# Mutating a nanobody against a FlgD/Vpr Ig-like domain

The target is a bacterial FlgD/Vpr Ig-like domain-containing protein.

Target sequence: MKNYPNPFNPSTTISYTLPEASTVRLTIYNILGQQVRTLINNRQAAGIHAVQWDGHDDAGRSVASGLYFYRLTAGEFTQTQKMLLLK

Starting nanobody, numbered sequentially rather than by an antibody scheme: QVQLVESGGGSVQAGGSLRLSCAASGSISSLDVVGWFRQAPGKEREGVAALVVENGATYYADSVKGRFTVSLDNAKNTVYLQMNSLKPEDTALYYCAALIFGRPERRGSDGGYYWGQGTQVTVSA

The two are predicted to dock like this:
């Protein structure tokens, strides 16, 4: 799982591969662990997926420059990666 | 699996200081982010400090900035939280927490962190 570009301003694309169909949740957090945005919360087929984050929180507000992390949960497993927003 | 054990909590008067410690069961250099959260009665758990292990960068909640310092001692495999100028509103159960990036983990982690059991900090007026 990776995002490109990184660093980004204000948009980045997160790409991941599902080995099998799963219920997927993809959520952005700030470095202090506060939820910023939920990008995916549904069932997805096996294969390659990509989703864009536009640097906005769940309320539609632009977030500050800084370090963020995104967490993918698929079935029984979760994975976390960091990304850097530079405005 | 990572196990985290907090210590150093206690009671102190306003304006006082405490240092919390968090001992990790594995090598702390294998963790990507370490940090501290707190939960006061009737409130949601909130992050107060974080440290990126790779480069030592630190981040603080506005409510504690300038008063709290998170640090890492690789030789002792321990993360510290130095709390100065304590206020009654800092009273909470303090948790050490850690993240590992890139590695798939089984679901069941609270918010994706590995958590300690917590240590109580009480600040009297």
């Amino acid at each position: 799982m990776k995002n490109y570009p990184n660093p980004f301003n204000p948009s980045t694309t997160i790409s991941y591969t599902l080995p099998e169909a799963s219920t997927v949740r993809l959520t952005i957090y700030n470095i202090l662990g506060q939820q910023v945005r939920t990008l995916i919360n549904n069932r997805q087929a096996a294969g390659i997926h990509a989703v864009q984050w536009d640097g906005h929180d769940d309320a539609g507000r632009s977030v500050a420059s800084g370090l963020y992390f995104y967490r993918l949960t698929a079935g029984e497993f979760t994975q976390t990666q960091k990304m850097l927003l530079l405005k | 699996q990572v196990q985290l054990v907090e210590s150093g909590g206690g009671s102190v008067q306003a304006g006082g200081s405490l240092r919390l410690s968090c001992a990790a069961s594995g090598s702390i250099s294998s963790l990507d982010v370490v940090g501290w959260f707190r939960q006061a009665p009737g409130k949601e758990r909130e992050g107060v400090a974080a440290l990126v292990v790779e480069n030592g960068a630190t981040y603080y909640a506005d409510s504690v900035k300038g008063r709290f310092t998170v640090s890492l001692d690789n030789a002792k495999n321990t993360v510290y939280l130095q709390m100065n100028s304590l206020k009654p509103e800092d009273t909470a159960l303090y948790y050490c927490a850690a993240l590992i990036f890139g590695r798939p983990e089984r679901r069941g982690s609270d918010g994706g962190y590995y958590w300690g059991q917590g240590t109580q900090v009480t600040v009297s007026a």

Every structure and binding effect described here is computed, not measured.

## Trial 1

Q: What does G102N, in the binder's CDR3, do?

A: Predicted binding is reduced. The backbone of Gly102 hydrogen-bonds to target Gln79 and to the backbone of target Thr80. The mutant cannot be placed reliably, but such close backbone pairing may leave little room for a side chain. The starting nanobody remains the working design.

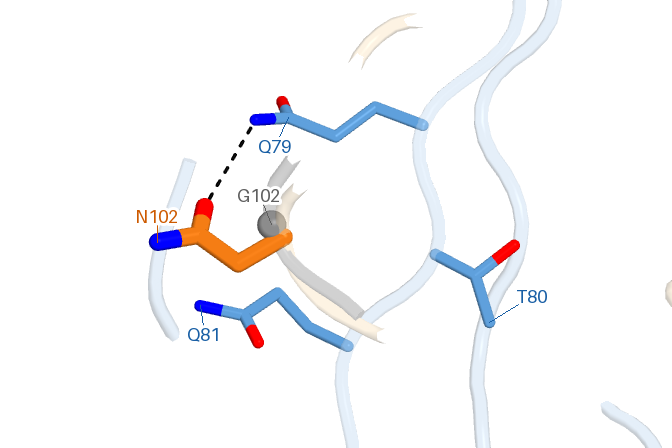
G102N beside target Gln79, Thr80 and Gln81, with the old residue in gray, the new one in orange and the target's residues in blue. These views use one predicted model apiece and draw its polar contacts as dashes; the discussion ignores those that don't recur across predictions.

## Trial 2

Q: How does R106N, further along CDR3, fare?

A: It scores below the working design and is dropped. Binder Arg106 forms a salt bridge with target Glu76 and rests against target Phe77. Asparagine is shorter and neutral, but without a dependable model of the mutant, it is unclear whether the cost comes from lost contacts or from an effect on the loop's shape.

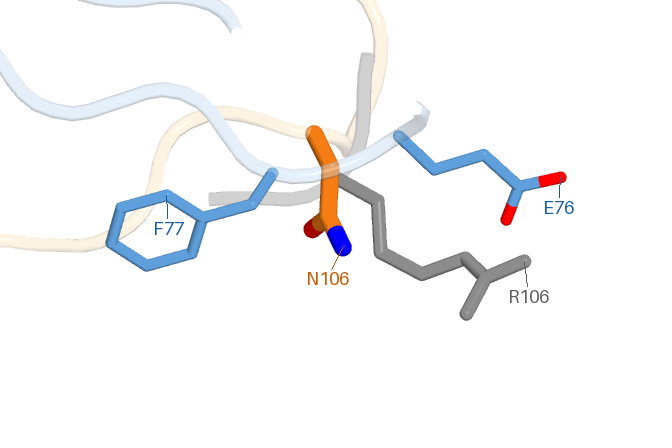
R106N with target Glu76 and Phe77.

## Trial 3

Q: What follows from I100A in CDR3?

A: Computed binding goes down, so Ile100 stays. This binder residue only grazes target Thr80, and the mutant's placement is uncertain, so contacts do not explain the result. The branched side chain may help support the loop itself.

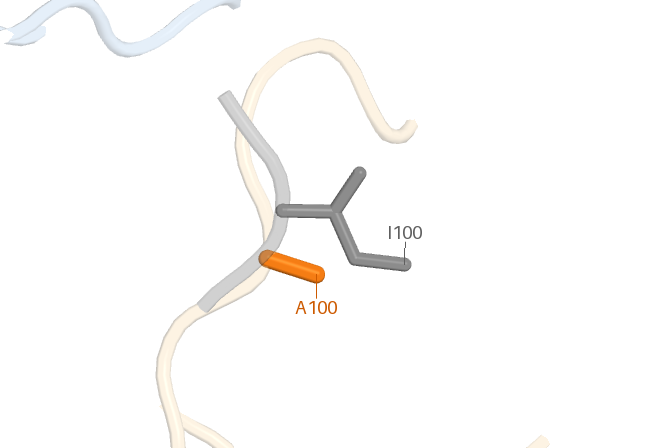
I100A, with no target residue near enough to be drawn.

## Trial 4

Q: What is the effect of F101Q in CDR3?

A: It is predicted to be very damaging and is not kept. The ring of binder Phe101 lies against target Phe69, Thr80, Gln81 and Lys82. The glutamine variant yields no trustworthy complex. A flexible, polar amide is probably a poor substitute for a broad ring that can cover both an aromatic neighbor and the nonpolar parts of a strand.

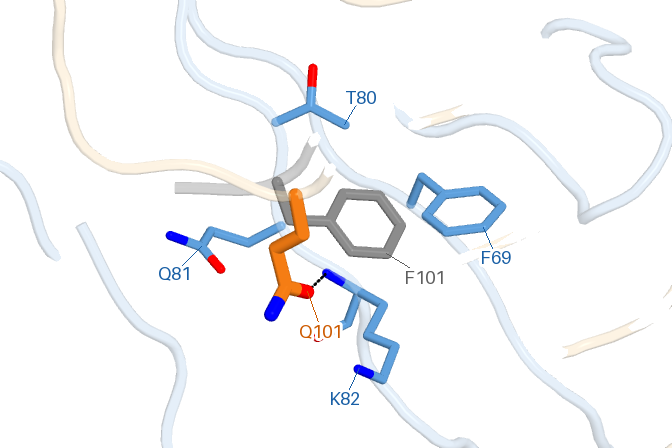
F101Q among target Phe69, Thr80, Gln81 and Lys82.

## Trial 5

Q: How does the design respond to G111A in CDR3?

A: Predicted binding is essentially unchanged. Binder Gly111 makes a backbone hydrogen bond to target Arg71, whereas alanine only brushes that residue. The bond therefore seems dispensable, or the added methyl group makes up for it. With no gain, the working design keeps glycine.

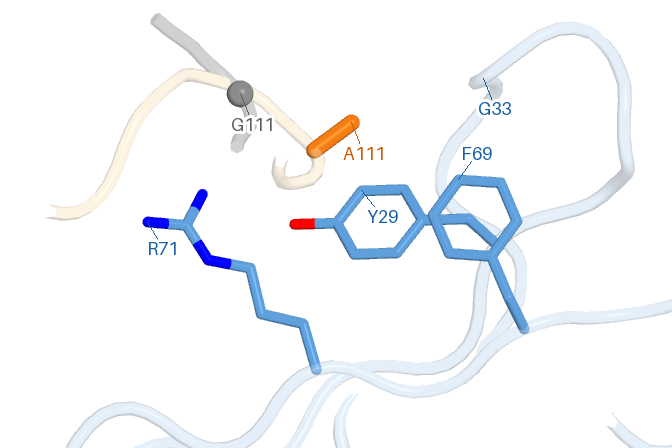
G111A near target Tyr29, Gly33, Phe69 and Arg71.

## Trial 6

Q: What happens with Y59D/Y113N, spanning CDR2 and CDR3?

A: Predicted binding is much weaker, and neither mutation is kept. Binder Tyr59 leans on target Ile31, and binder Tyr113 on target Phe69. No reliable arrangement emerges for the mutant. Small polar groups plausibly cover these hydrophobic residues less well than rings do, though the trial cannot divide the loss between the two sites.

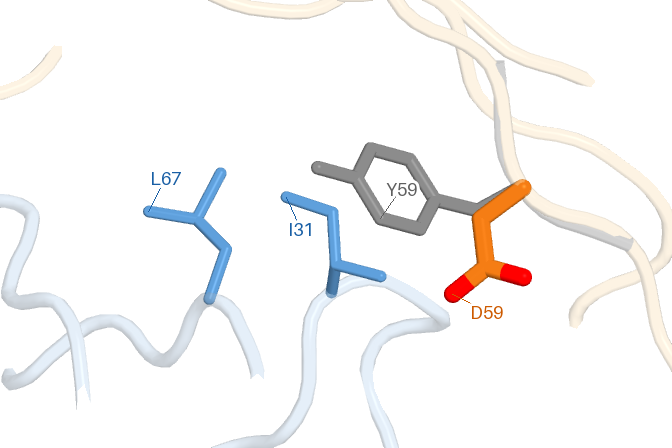
Y59D near target Ile31 and Leu67, with the variant overlaid on the earlier design's pose.

## Trial 7

Q: What does V33L, in CDR1, do?

A: Predicted binding is improved. Binder Val33 sits against target Ile31, and leucine keeps the same partner. Leucine is also nonpolar but reaches further, so it may fill the space beside the isoleucine more snugly. V33L enters the working design.

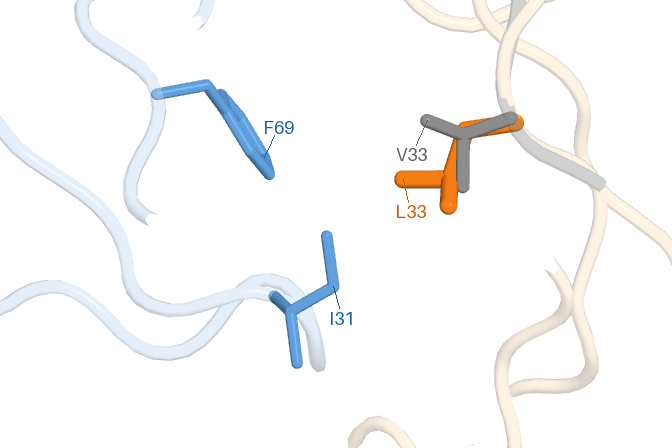
V33L with target Ile31 and Phe69.

## Trial 8

Q: How does the CDR3 pair R106N/Y113E compare with the working design?

A: It scores far below and is discarded. The pair replaces the binder arginine that meets target Glu76 and Phe77, and the tyrosine that meets target Phe69; the new contacts cannot be modelled with confidence. R106N was already unfavorable alone, and a charged glutamate beside the target's ring may add to the cost.

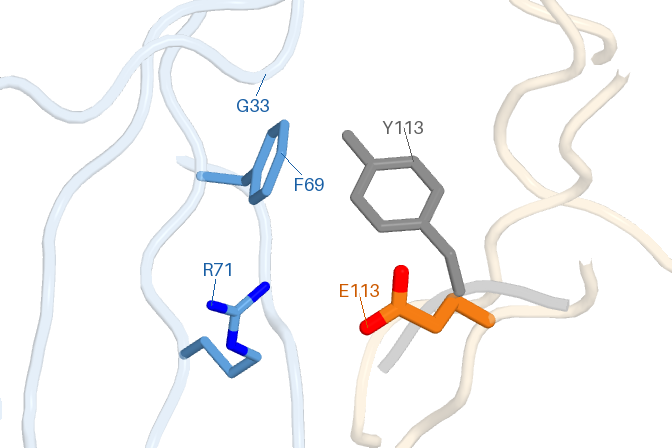
Y113E near target Gly33, Phe69 and Arg71, with the variant superimposed on the earlier design's pose.

## Trial 9

Q: What comes of F101Y/G112K, both in CDR3?

A: Computed binding goes down sharply, and both mutations are left behind. Binder Phe101 contacts target Phe69 and Thr80 through Lys82, while binder Gly112 lightly touches target Arg71 and Thr78. The mutant's position is unresolved. Tyrosine adds a hydroxyl that may be awkward to bury, and lysine brings bulk and positive charge near the target's arginine. Either or both could be responsible.

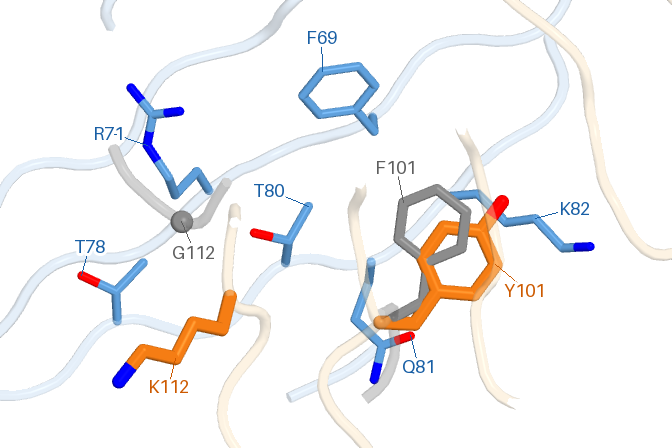
F101Y/G112K overlaid on the earlier design's pose, with target Phe69, Arg71, Thr78, Thr80, Gln81 and Lys82.

## Trial 10

Q: How does V52F, in CDR2, fare?

A: Predicted binding is weaker, so valine is retained. Binder Val52 makes only marginal contact with target Leu67, and the phenylalanine variant has no well-defined placement. A light contact need not mean there is a cavity to fill: the ring may crowd the target or the binder's own loops.

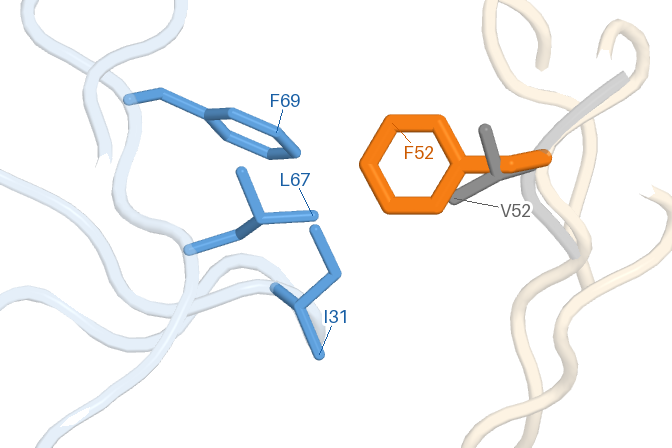
V52F beside target Ile31, Leu67 and Phe69.

## Trial 11

Q: What is the effect of G102E in CDR3?

A: Predicted binding is greatly reduced, and the mutation is dropped. Glycine here hydrogen-bonds through its backbone to target Gln79 and Thr80, while glutamate gives no reliable complex. Since neutral asparagine was also unfavorable, the position probably needs glycine's small size or backbone freedom, with charge perhaps an added burden.

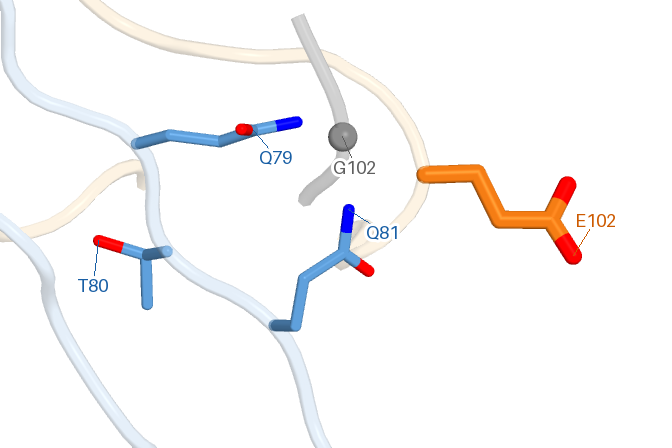
G102E with target Gln79, Thr80 and Gln81.

## Trial 12

Q: What happens with Y113V in CDR3?

A: The mutation is predicted to be highly damaging, so Tyr113 stays. The binder's tyrosine lies against target Phe69, and where valine would sit is uncertain. This trial tests the position alone, and valine is nonpolar, so hydrophobicity by itself appears insufficient. The ring's reach and flat face probably matter, which also fits the paired trials with asparagine and glutamate here.

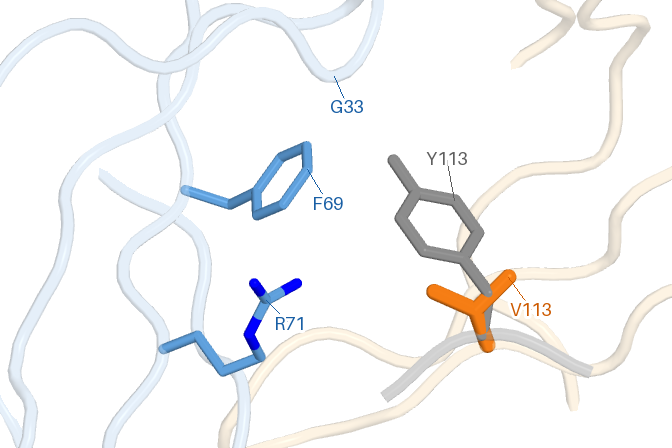
Y113V near target Gly33, Phe69 and Arg71, with the variant set onto the earlier design's pose.

## Trial 13

Q: How does the design respond to R107N in CDR3?

A: It is predicted to be tolerated, with about the same binding. Binder Arg107 lies along target Thr73, Glu76 and Phe77, hydrogen-bonds to the backbone of target Gly75, and pairs backbone to backbone with Glu76. Asparagine keeps only the packing and backbone bond with Glu76, and binder framework Phe37 loses contact with target Gly33. The backbone pairing may thus count for more than the long side chain. The working design keeps arginine.

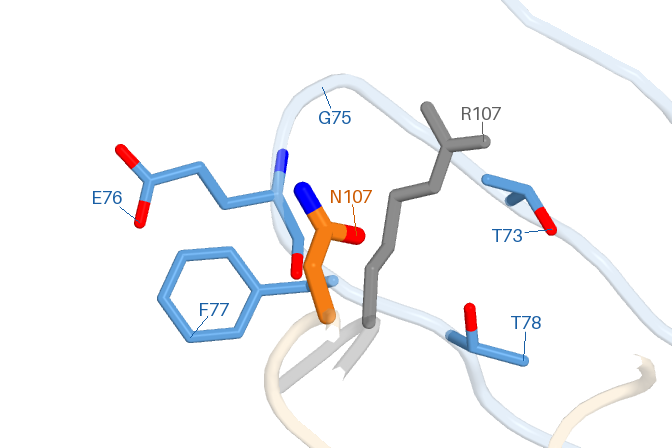
R107N with target Thr73, Gly75, Glu76, Phe77 and Thr78.

## Trial 14

Q: What comes of F101W/E105R, both in CDR3?

A: Computed binding goes up, and both mutations join the working design. Binder Trp101 meets the same target residues as phenylalanine did: Phe69, Thr80, Gln81 and Lys82. Binder Arg105 preserves glutamate's backbone pairing with target Thr78. The larger indole may cover its patch more fully, and the charge reversal may suit a strand next to acidic target Glu76. Neither mutation is tested alone, so neither can take the credit.

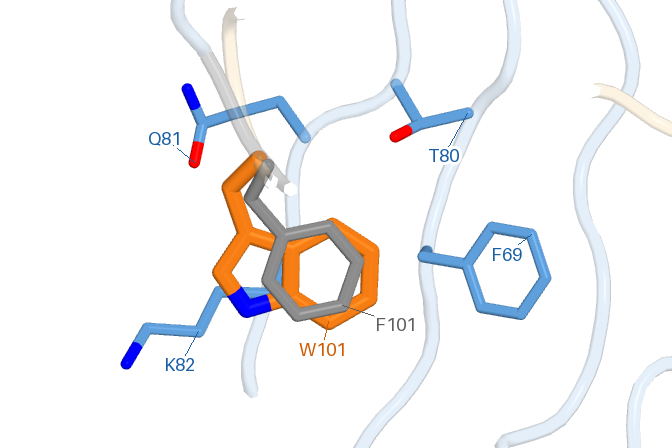
F101W among target Phe69, Thr80, Gln81 and Lys82.

## Trial 15

Q: What does L99R, near the start of CDR3, do?

A: Predicted binding is far weaker, and leucine stays. Binder Leu99 rests on target Phe69, the ring that binder Trp101 also contacts. The arginine variant cannot be positioned with confidence. A likely reason is that its long, charged side chain is costly to strip of water and fit into this nonpolar cluster.

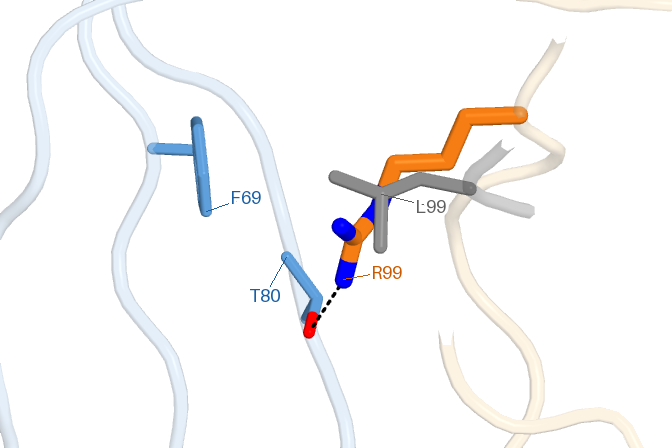
L99R beside target Phe69 and Thr80.

## Trial 16

Q: How does the CDR3 pair P104Q/G112E fare?

A: It scores far below the working design and is not adopted. Binder Pro104 only skims target Thr78 and Gln79, whereas glutamine settles against target Phe77. Binder Gly112 just reaches target Arg71 and Thr78, whereas glutamate presses against Arg71 and forms a salt bridge with it. These added contacts do not explain the loss. Proline and glycine both influence backbone shape, so replacing either may strain the loop.

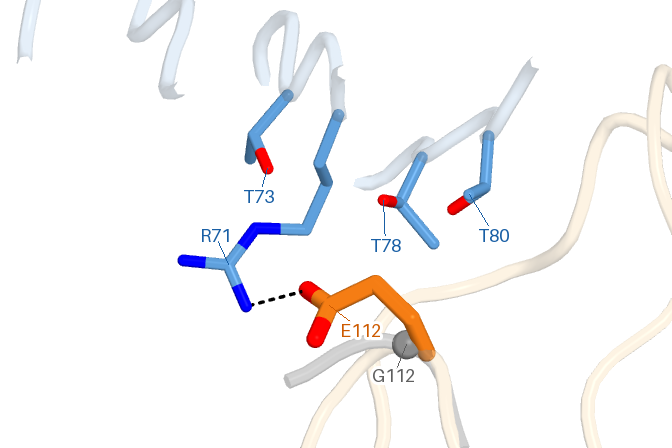
G112E with target Arg71, Thr73, Thr78 and Thr80.

## Trial 17

Q: What is the effect of G112D in CDR3?

A: Computed binding goes down steeply, so glycine is retained. In place of glycine's faint contacts, aspartate gains packing and a salt bridge with target Arg71, plus a hydrogen bond to target Thr80. Elsewhere, binder Pro104 now rests on target Gln79, while binder Trp101 loses its contact with target Gln81. A side chain here may shift the loop or bury charge at a cost the new bonds cannot repay. That reading also fits the pairs containing G112K and G112E.

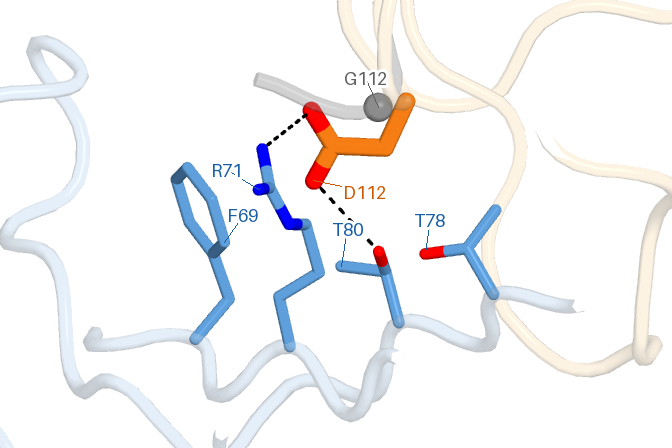
G112D with target Phe69, Arg71, Thr78 and Thr80.

## Trial 18

Q: What happens with R106P in CDR3?

A: Predicted binding is much stronger, and R106P enters the working design. The salt bridge from binder Arg106 to target Glu76 disappears, and proline only brushes target Glu76, Phe77 and Thr78. Binder Gly102 also loses its hydrogen bond to target Gln79, so contacts do not account for the gain.

Proline restricts the backbone, and here it sits between binder residues 105 and 107, which both pair with the target's backbone. It may hold that stretch in a shape ready to bind. Asparagine would give up the charge without offering such rigidity, which could explain its opposite outcome.

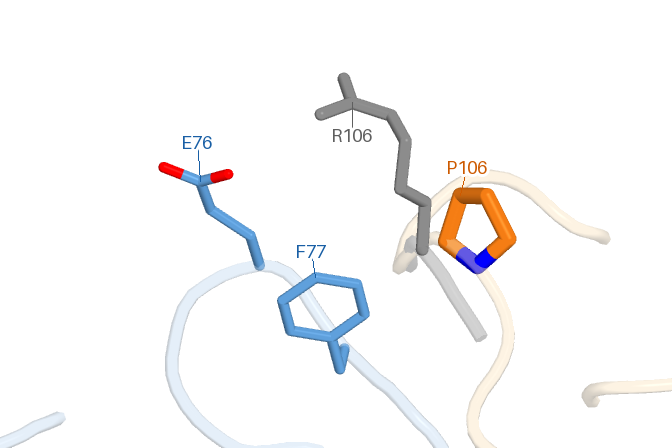
R106P beside target Glu76 and Phe77.

## Trial 19

Q: How does the design respond to S109T in CDR3?

A: Predicted binding is reduced, and serine stays. Binder Ser109 has only a glancing contact with target Thr78, and threonine makes no consistent contact with the target. So small a difference explains little, though threonine's branched side chain may disturb the local turn.

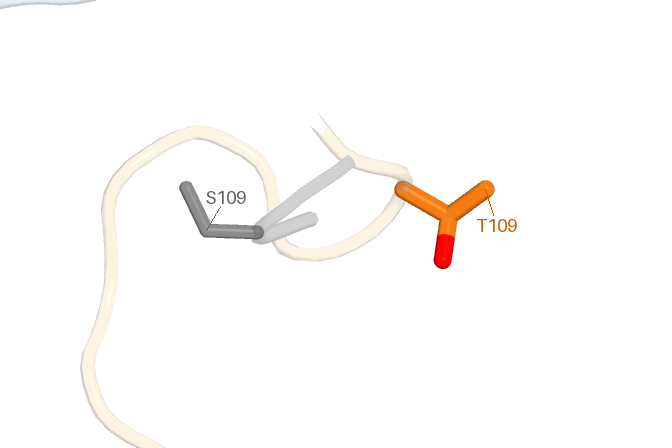
S109T, with the old binder overlaid on the new pose and no target residue near enough to be drawn.

## The resulting design

The best design overall comes from trial 18 and carries V33L/F101W/E105R/R106P. Its predicted binding is far stronger than the starting nanobody's, and its interface is modelled with confidence.

Final sequence: QVQLVESGGGSVQAGGSLRLSCAASGSISSLDLVGWFRQAPGKEREGVAALVVENGATYYADSVKGRFTVSLDNAKNTVYLQMNSLKPEDTALYYCAALIWGRPRPRGSDGGYYWGQGTQVTVSA

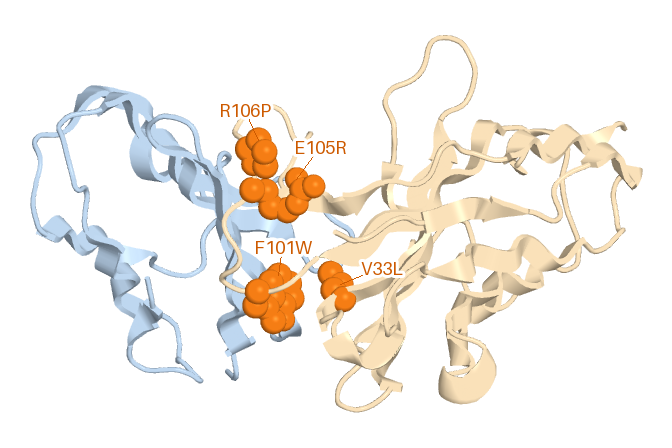
The whole final complex, with the target in pale blue, the binder in pale orange and the side chains that differ from the start as orange spheres.

## What this target wants from a binder

The predictions favor nonpolar cover for target Ile31 and Phe69. Binder Leu33 and Tyr59 meet the first, and binder Leu99 and a large aromatic at 101 meet the second. Tryptophan at 101 is favored as part of a pair with Arg105. Binder Tyr113 is also worth keeping, although its earlier contact with target Phe69 is not among the final model's main ones. Binder Glu54 adds a salt bridge to target Lys82, whose value is untested.

They also favor a CDR3 whose backbone at 102, 105 and 107 pairs with target Thr80, Thr78 and Glu76, respectively. Loop shape appears to matter most here, with glycine preferred at binder positions 102 and 112 and proline at 106. Alanine at 111 and asparagine at 107 are tolerated.

On the binder, the predictions argue against charge at 99, losing the ring at 101 or 113, a bulky ring at 52, and charged side chains at 112, even when they form a salt bridge. They also favor retaining Ile100 and Ser109, which seem to matter despite having little contact with the target.